Student: The target is a bacterial RNA 2',3'-cyclic phosphodiesterase.

Target sequence: MRIFIAALLPQEIKKHIALYLDSIKDRVSGVKWESSEKLHITLKFLGDIKDSKLSKIDDKLTSSTLGKSKIKLRLSNFGGFPSLYRPKILYVGFSESPAIVDLQHTIDSGLQEIGFERDKRKFIPHVTIGRVKSKFKITAPLPIIEEKIFSIETIAVVRSFMDNRGSEYENLSVYQLK

Starting minibinder: MDEEDAIKVALKAAKEAYNKPYLNADTAVEEDGDYLDVIVLFGVRNGKWLTFKGYKVTTKEEDGKAVVKEIKPLDN

In silico complex, binder last:
Amino acid sequence: MRIFIAALLPQEIKKHIALYLDSIKDRVSGVKWESSEKLHITLKFLGDIKDSKLSKIDDKLTSSTLGKSKIKLRLSNFGGFPSLYRPKILYVGFSESPAIVDLQHTIDSGLQEIGFERDKRKFIPHVTIGRVKSKFKITAPLPIIEEKIFSIETIAVVRSFMDNRGSEYENLSVYQLK
Amino acid sequence: MDEEDAIKVALKAAKEAYNKPYLNADTAVEEDGDYLDVIVLFGVRNGKWLTFKGYKVTTKEEDGKAVVKEIKPLDN
């Protein structure tokens, strides 16, 4: 099964981003936009894993999140990876947040102990809002996304699978921050 | 030529050419023969709108260092 580790977003933040997407869809071409239900912050991709590894992953996520405080974030910035000039994905990002970076590093280290490679790339917290599928172009000025301050309260182990609607997500386990 | 060095000199040149406030700068590198073309995009606040100002900065290695050979604004 395909698995990733995510920080879950409050519903008000998903709705805020979804409204922003509605305001920019006519100004950006070549993009398949994410539905609001699928908006999240990816902390680490694990790829295809055997079901037998799930209990070890749960143990590591439990220990990595135990006693950790809720993480305050400030939503800002529209961007693209690898760059906004020729993106593969579009995202909204955050003002600097050492706490989520530290949590991601803790999870990455914990999962390395059970055989998952460390991420080689710098972790940049973001919410993927669209995926480029054809010729990408910003065809008009974009509204600036309104900043929102909120807290990350829930980390999840998420299963990703394909169906006739594209990729779908299922939370296999959740971990509450305090 | 080290892409990181090309990006550094290109950013400096683009910041000097633009010489105005911006929200952020994004970069991309394209190879063109012996040159690296560095695309610099500034995100620019214009009232409630986000617009972009871009530059293509052509660099080449000379004496072990990245050197700017040309800077052009991008169309749009």
């Amino acid at each position: 099964m395909r698995i990733f580790i995510a920080a879950l977003l409050p519903q008000e933040i998903k709705k805020h981003i979804a409204l922003y997407l509605d305001s920019i869809k006519d100004r950006v071409s070549g993009v398949k936009w994410e539905s609001s239900e699928k908006l999240h912050i990816t902390l680490k991709f694990l790829g295809d894993i055997k079901d037998s590894k799930l209990s070890k992953i749960d143990d590591k996520l439990t220990s990595s999140t135990l006693g950790k405080s809720k993480i305050k974030l400030r939503l800002s910035n529209f961007g693209g990876f690898p760059s906004l000039y020729r993106p593969k994905i579009l995202y909204v990002g955050f003002s600097e947040s050492p706490a989520i970076v530290d949590l991601q590093h803790t999870i990455d280290s914990g999962l390395q102990e059970i055989g998952f490679e460390r991420d080689k790339r710098k972790f940049i917290p973001h919410v993927t809002i669209g995926r480029v599928k054809s010729k990408f172009k910003i065809t008009a000025p974009l509204p600036i996304i309104e900043e929102k301050i909120f807290s990350i309260e829930t980390i999840a182990v998420v299963r990703s699978f394909m169906d006739n609607r594209g990729s779908e997500y299922e939370n296999l386990s959740v971990y509450q921050l305090k | 030529m080290d892409e990181e060095d090309a990006i550094k000199v290109a950013l400096k040149a683009a910041k000097e050419a633009y010489n105005k406030p911006y929200l952020n700068a994004d970069t991309a590198v394209e190879e063109d023969g012996d040159y690296l073309d560095v695309i610099v995009l500034f995100g620019v606040r214009n009232g409630k709108w986000l617009t972009f100002k871009g530059y293509k900065v052509t660099t080449k290695e000379e004496d072990g260092k990245a050197v700017v050979k040309e800077i052009k604004p991008l169309d749009n």

Tutor: Every structure and binding outcome here is computed, not measured.

Student: The first candidate changes binder L to V at position 41 and K to V at 48. L41 touches target L84 and Y85; K48 forms a backbone hydrogen bond with target I144.

Tutor: Predicted affinity is lower, so the start remains the reference. V41 keeps only L84, the I144 bond disappears, and binder D26 and A28 lose contacts. Either mutation could be responsible.

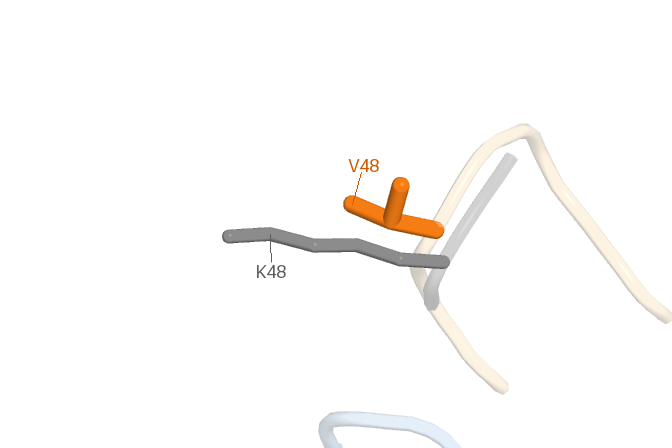
K to V at 48, with no target residue near enough to draw; close-ups show old side chains gray, new ones orange and target residues blue. These views use one predicted model apiece and draw its polar contacts as dashes; only those that persist from model to model count as bonds in the text.

Student: What about R to Q at 45 and F to L at 52? R45 rests on target I144, F52 on target L84 and I138.

Tutor: It ranks about the same, and the reference stays. Q45 still meets I144; L52 loses I138, while binder L50 gains I144, perhaps compensating.

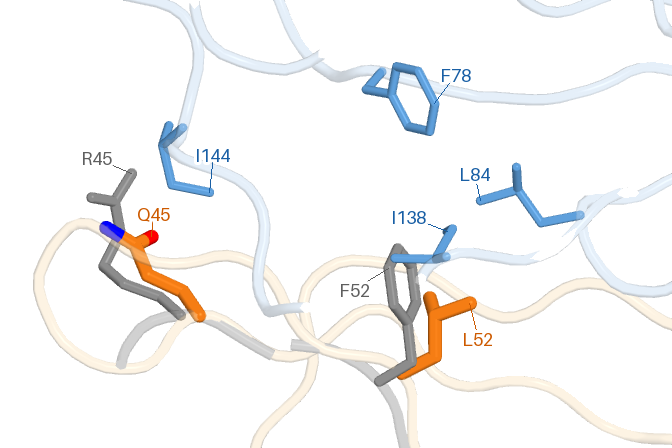
R to Q at 45 and F to L at 52, with target F78, L84, I138 and I144.

Student: Next come N to R at 24, A to Y at 28 and I to M at 39. N24 has no steady contact; the others touch target Y85.

Tutor: This is predicted to bind better and becomes the reference. R24 hydrogen-bonds to target Y91, Y28 covers target P82, S83, Y85 and R86, and M39 keeps Y85. Binder D26 adds a hydrogen bond to S83. Broader coverage may help, but no mutation earns sole credit.

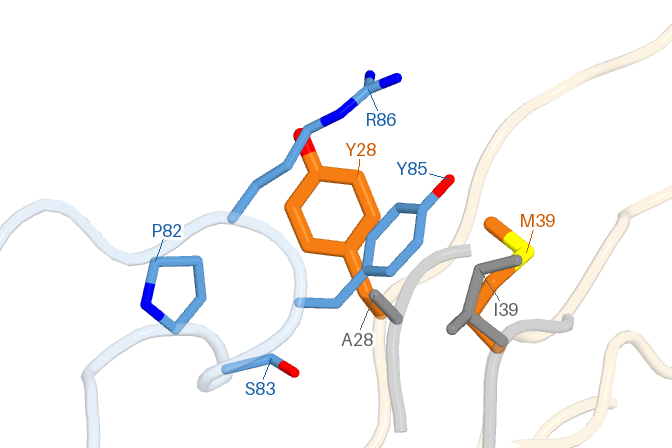
A to Y at 28 and I to M at 39, with target P82, S83, Y85 and R86.

Student: And R to L at 24, Y to N at 28 and L to I at 50? R24 and Y28 make those new contacts; L50 lies against target F78 and L142.

Tutor: That ranks lower. L24 trades target Y91 for N77, N28 hydrogen-bonds to target S83 but loses P82 and R86, and I50 exchanges target F78 for I144. The lost packing plausibly outweighs the gains.

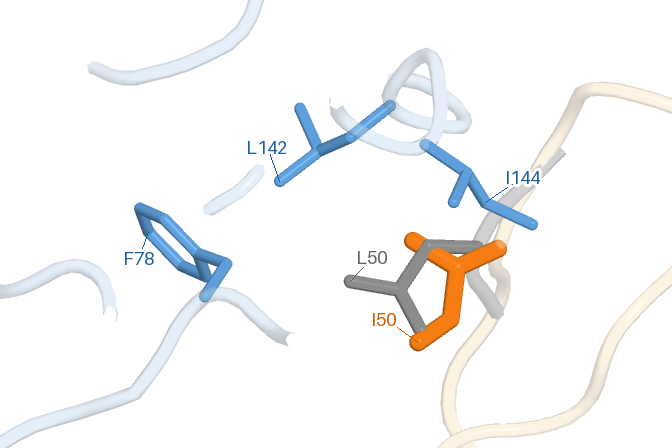
L to I at 50, with target F78, L142 and I144.

Student: Take R to F at 24 and L to F at 41, where the old residues meet target Y91 and L84, respectively.

Tutor: The pair is computed to be unfavorable. F24 touches target N77 and L84, and F41 switches to target Y85. Phenylalanine cannot replace arginine's hydrogen bond, and binder D26 loses its bond to target S83; both losses may matter.

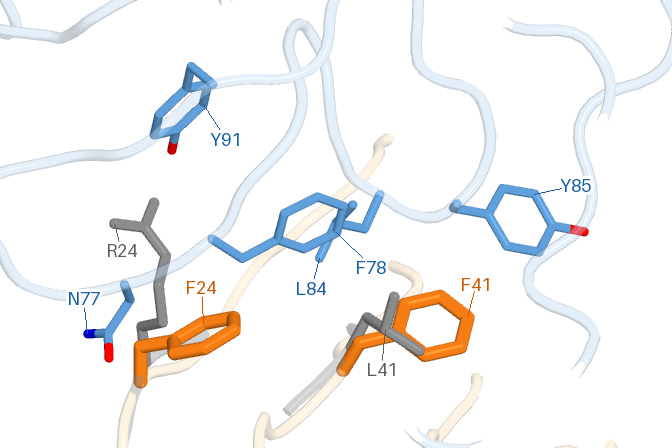
R to F at 24 and L to F at 41, with target N77, L84, Y85 and Y91.

Student: How about L to F at 23, E to L at 30 and L to V at 50? L23 grazes target N77 and I144, E30 forms a salt bridge with target R86, and L50 contacts target F78 and L142.

Tutor: Predicted affinity is much lower. F23 settles against N77, but uncharged L30 cannot keep the salt bridge. V50 retains its backbone bond to L142 yet seems too short to reach F78.

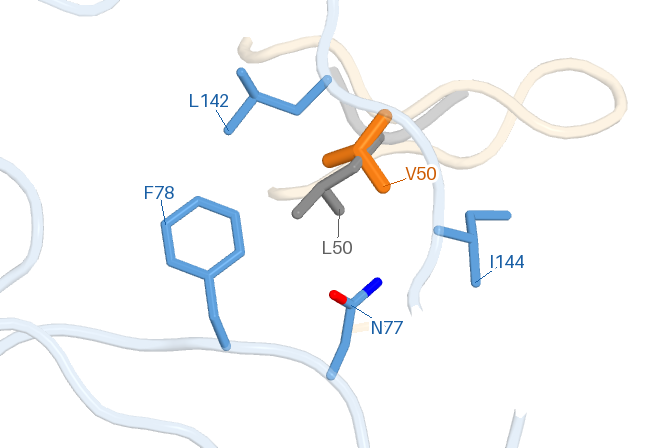
L to V at 50, with target N77, F78, L142 and I144.

Student: Consider D to E at 26 and L to M at 50. D26 hydrogen-bonds to target S83 and the L84 backbone; L50 sits on target F78 and L142.

Tutor: It ranks far lower. E26 keeps the L84 bond but loses S83, and M50 leans on target I144 instead of F78. Charge and hydrophobicity are preserved, which suggests that length and shape matter.

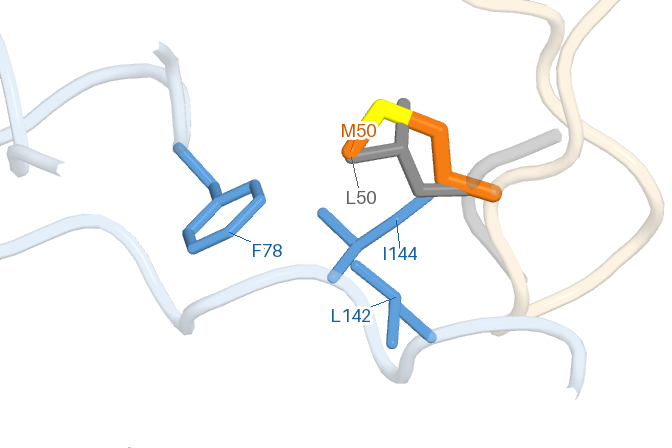
L to M at 50, with target F78, L142 and I144.

Student: What of L to A at 50 and F to E at 52? Together the old residues cover target F78, L142, L84 and I138.

Tutor: These are expected to reduce affinity sharply. No reliable binding arrangement emerges, so the new contacts are unknown. Removing bulk and adding charge probably suits this hydrophobic patch poorly.

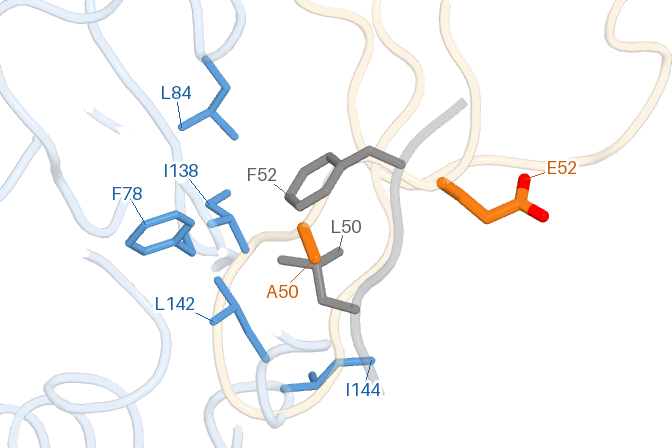
L to A at 50 and F to E at 52, overlaid on the reference pose, with target F78, L84, I138 and L142.

Student: And L to Q at 23 with L to V at 50? L23 skims target N77 and I144, while L50 meets target F78 and L142.

Tutor: It is predicted to bind far worse, with no trustworthy placement on the target. Both candidates carrying V50 fare badly, implicating valine, although both also alter position 23.

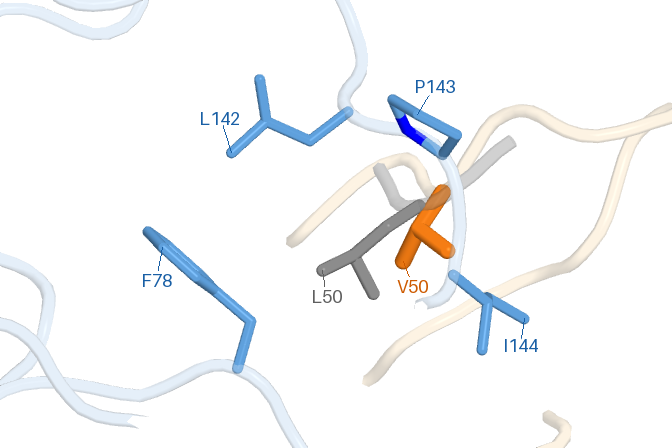
L to V at 50, with target F78, L142, P143 and I144.

Student: Next are Y to V at 28 and L to V at 41. Y28 spans target P82, S83, Y85 and R86; L41 touches target L84.

Tutor: Predicted affinity is higher, making this the reference. V28 gives up only R86, V41 meets Y85, and binder F52 gains target F78 and L142. Valines suit strands and may allow closer seating. V41 also appears in the lower-ranking first candidate, so the accompanying residues seem to matter.

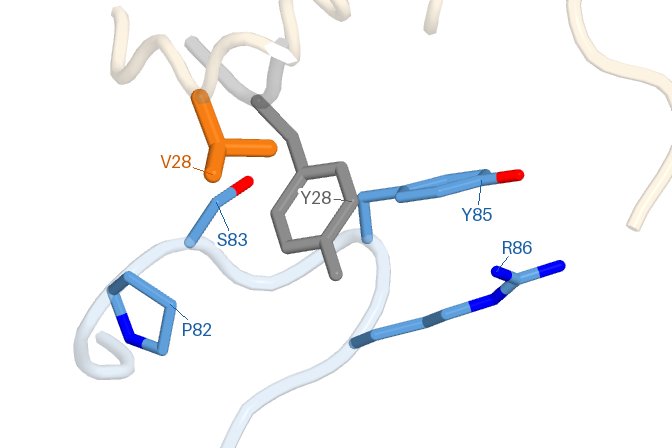
Y to V at 28, with target P82, S83, Y85 and R86.

Student: What about K to R at 48 and L to A at 74? K48 has its backbone bond to target I144, and L74 rests against target Y85.

Tutor: This ranks lower. R48 preserves the bond, whereas A74 has no steady contact. Lost hydrophobic packing around Y85 is the likelier cause.

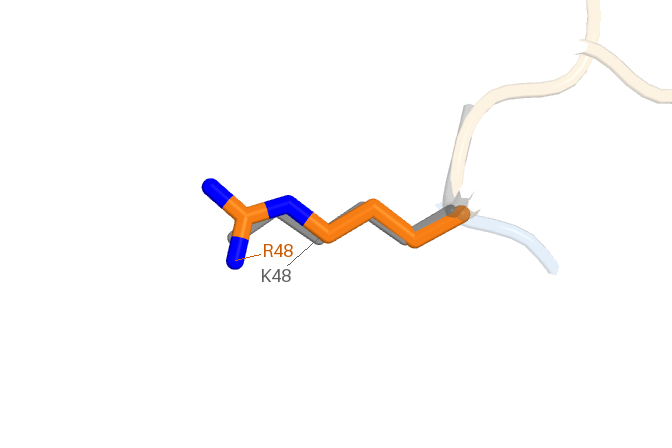
K to R at 48, with no target residue in drawing range.

Student: Take M to I at 39 and V to I at 44. M39 touches target Y85; V44 has no consistent target partner.

Tutor: They are computed to be strongly unfavorable. I39 still touches Y85 and I44 gains nothing, but binder V28 loses Y85, and the hydrogen bonds to target Y91 and S83 vanish. The effect looks indirect, perhaps a shift in seating.

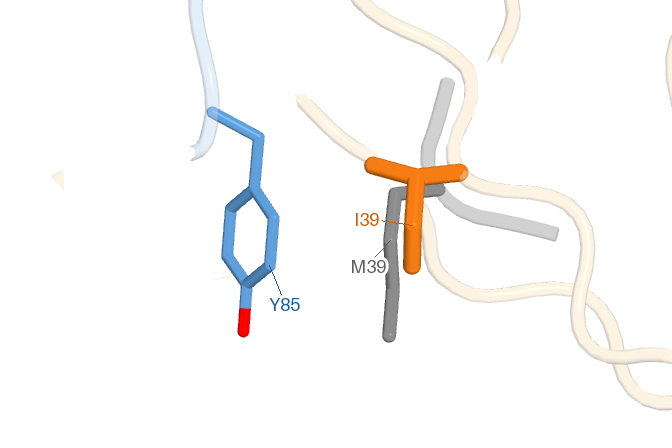
M to I at 39, with target Y85.

Student: How do D to E at 26 and R to K at 45 fare? D26 bonds to target S83 and L84; R45 lies on target I144.

Tutor: Predicted affinity is far lower. K45 keeps I144, while E26 touches S83 without hydrogen-bonding to it, and binder F52 loses target L142. Both E26 candidates lose the S83 bond, suggesting glutamate is too long.

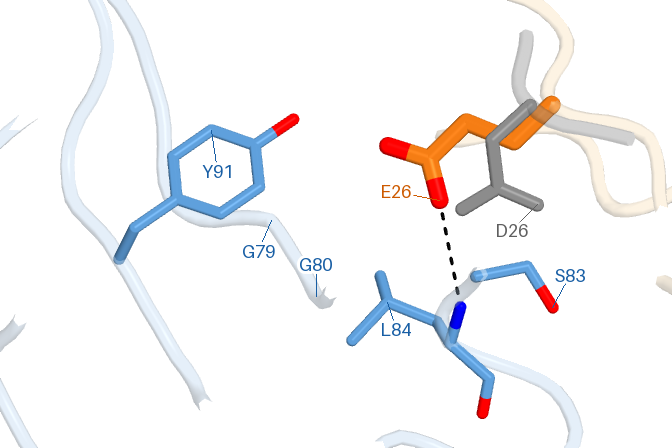
D to E at 26, with target G79, G80, S83, L84 and Y91.

Student: And G to S at 43 with K to N at 48? G43 lacks a steady contact, and K48 bonds to target I144 through its backbone.

Tutor: These are expected to enhance affinity, and the candidate becomes the reference. S43 just brushes target L84, N48 keeps the backbone bond, and binder R24 loses target Y91. The contacts don't explain the gain.

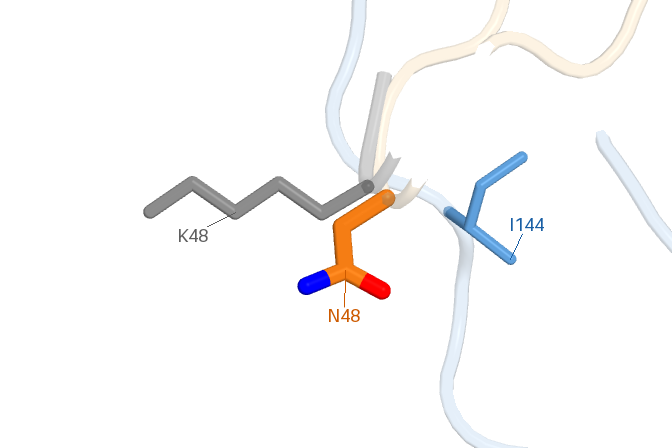
K to N at 48, with target I144.

Student: Consider R to K at 45, F to L at 52 and L to I at 74. R45 touches target I144, L74 target Y85, and F52 target F78, L84, I138 and L142.

Tutor: It ranks much lower, and the modeled complex is too uncertain to read. L52 is tolerated in an earlier candidate, so either phenylalanine matters more with its wider contacts or the other mutations do the damage.

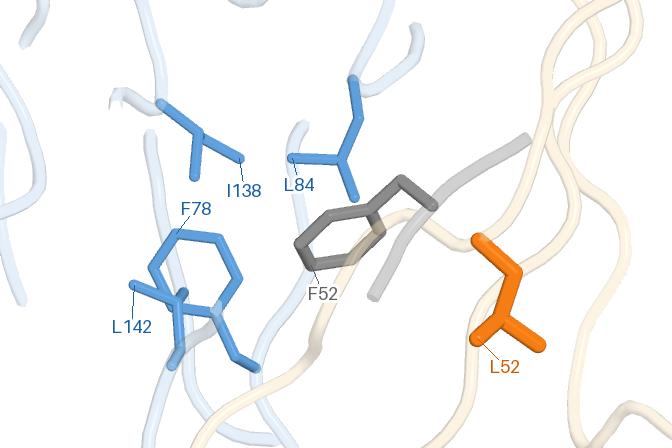
F to L at 52, overlaid on the reference pose, with target F78, L84, I138 and L142.

Student: What of D to Y at 26 and E to P at 30? D26 bonds to target S83 and L84, and E30 pairs with target R86.

Tutor: That is predicted to bind much worse. Y26 only grazes target P82 and S83, and P30 holds no contact. Losing those polar anchors probably hurts, and proline may distort the strand.

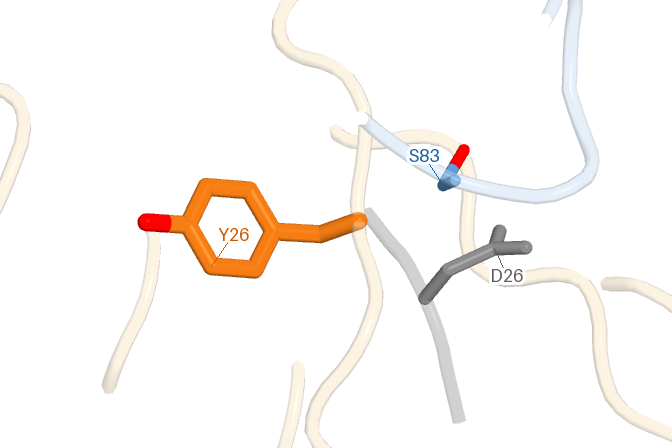
D to Y at 26, with the reference binder overlaid on the new pose, beside target S83.

Student: And T to I at 27 with E to A at 30? T27 lightly touches target P82 and S83; E30 has its salt bridge to target R86.

Tutor: The pair is expected to reduce affinity greatly. I27 adds no contact, A30 loses R86, and binder D26 loses its S83 bond. Every candidate lacking E30 ranks far lower, pointing to the salt bridge, though none isolates it.

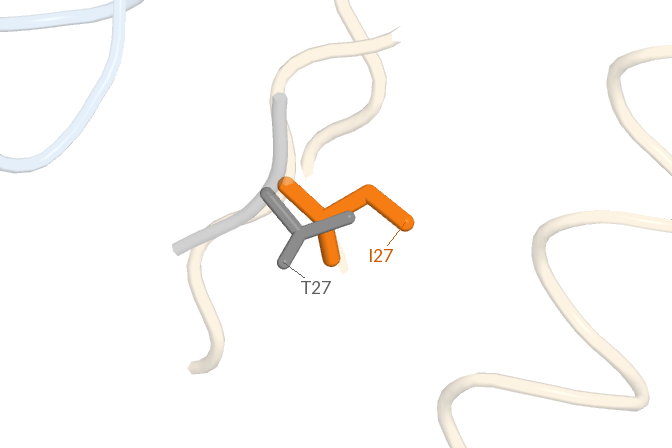
T to I at 27, with no target residue close enough to show.

Student: Which design is best overall?

Tutor: The reference carrying R24, V28, M39, V41, S43 and N48, which ranks far higher than the start and has a confidently predicted interface.

Its sequence: MDEEDAIKVALKAAKEAYNKPYLRADTVVEEDGDYLDVMVVFSVRNGNWLTFKGYKVTTKEEDGKAVVKEIKPLDN

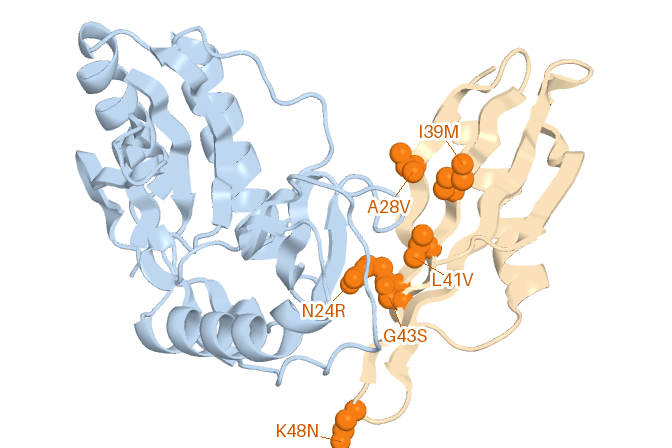
The final complex, with the target pale blue, the binder pale orange and side chains that differ from the start as orange spheres.

Student: So what does this target want from a binder?

Tutor: The predictions favor a hydrophobic strand: binder W49 against target R27 and P141 through P143, with leucine at 50 and phenylalanine at 52 around target F78 and L142. Binder positions 48 and 50 add backbone hydrogen bonds to target I144 and L142.

Along the target's P82 to R86 loop, they favor a short aspartate at binder position 26 for hydrogen bonding, glutamate at 30 for the salt bridge, and nonpolar V28, M39, V41 and L74 around target Y85. Binder R24 supplies another hydrogen bond, now to the target's F78 backbone.

Although the mutations come in groups, the predictions argue against replacing binder L50, even with similar residues, lengthening D26, removing E30's charge, shrinking L74 or putting a charge at 52.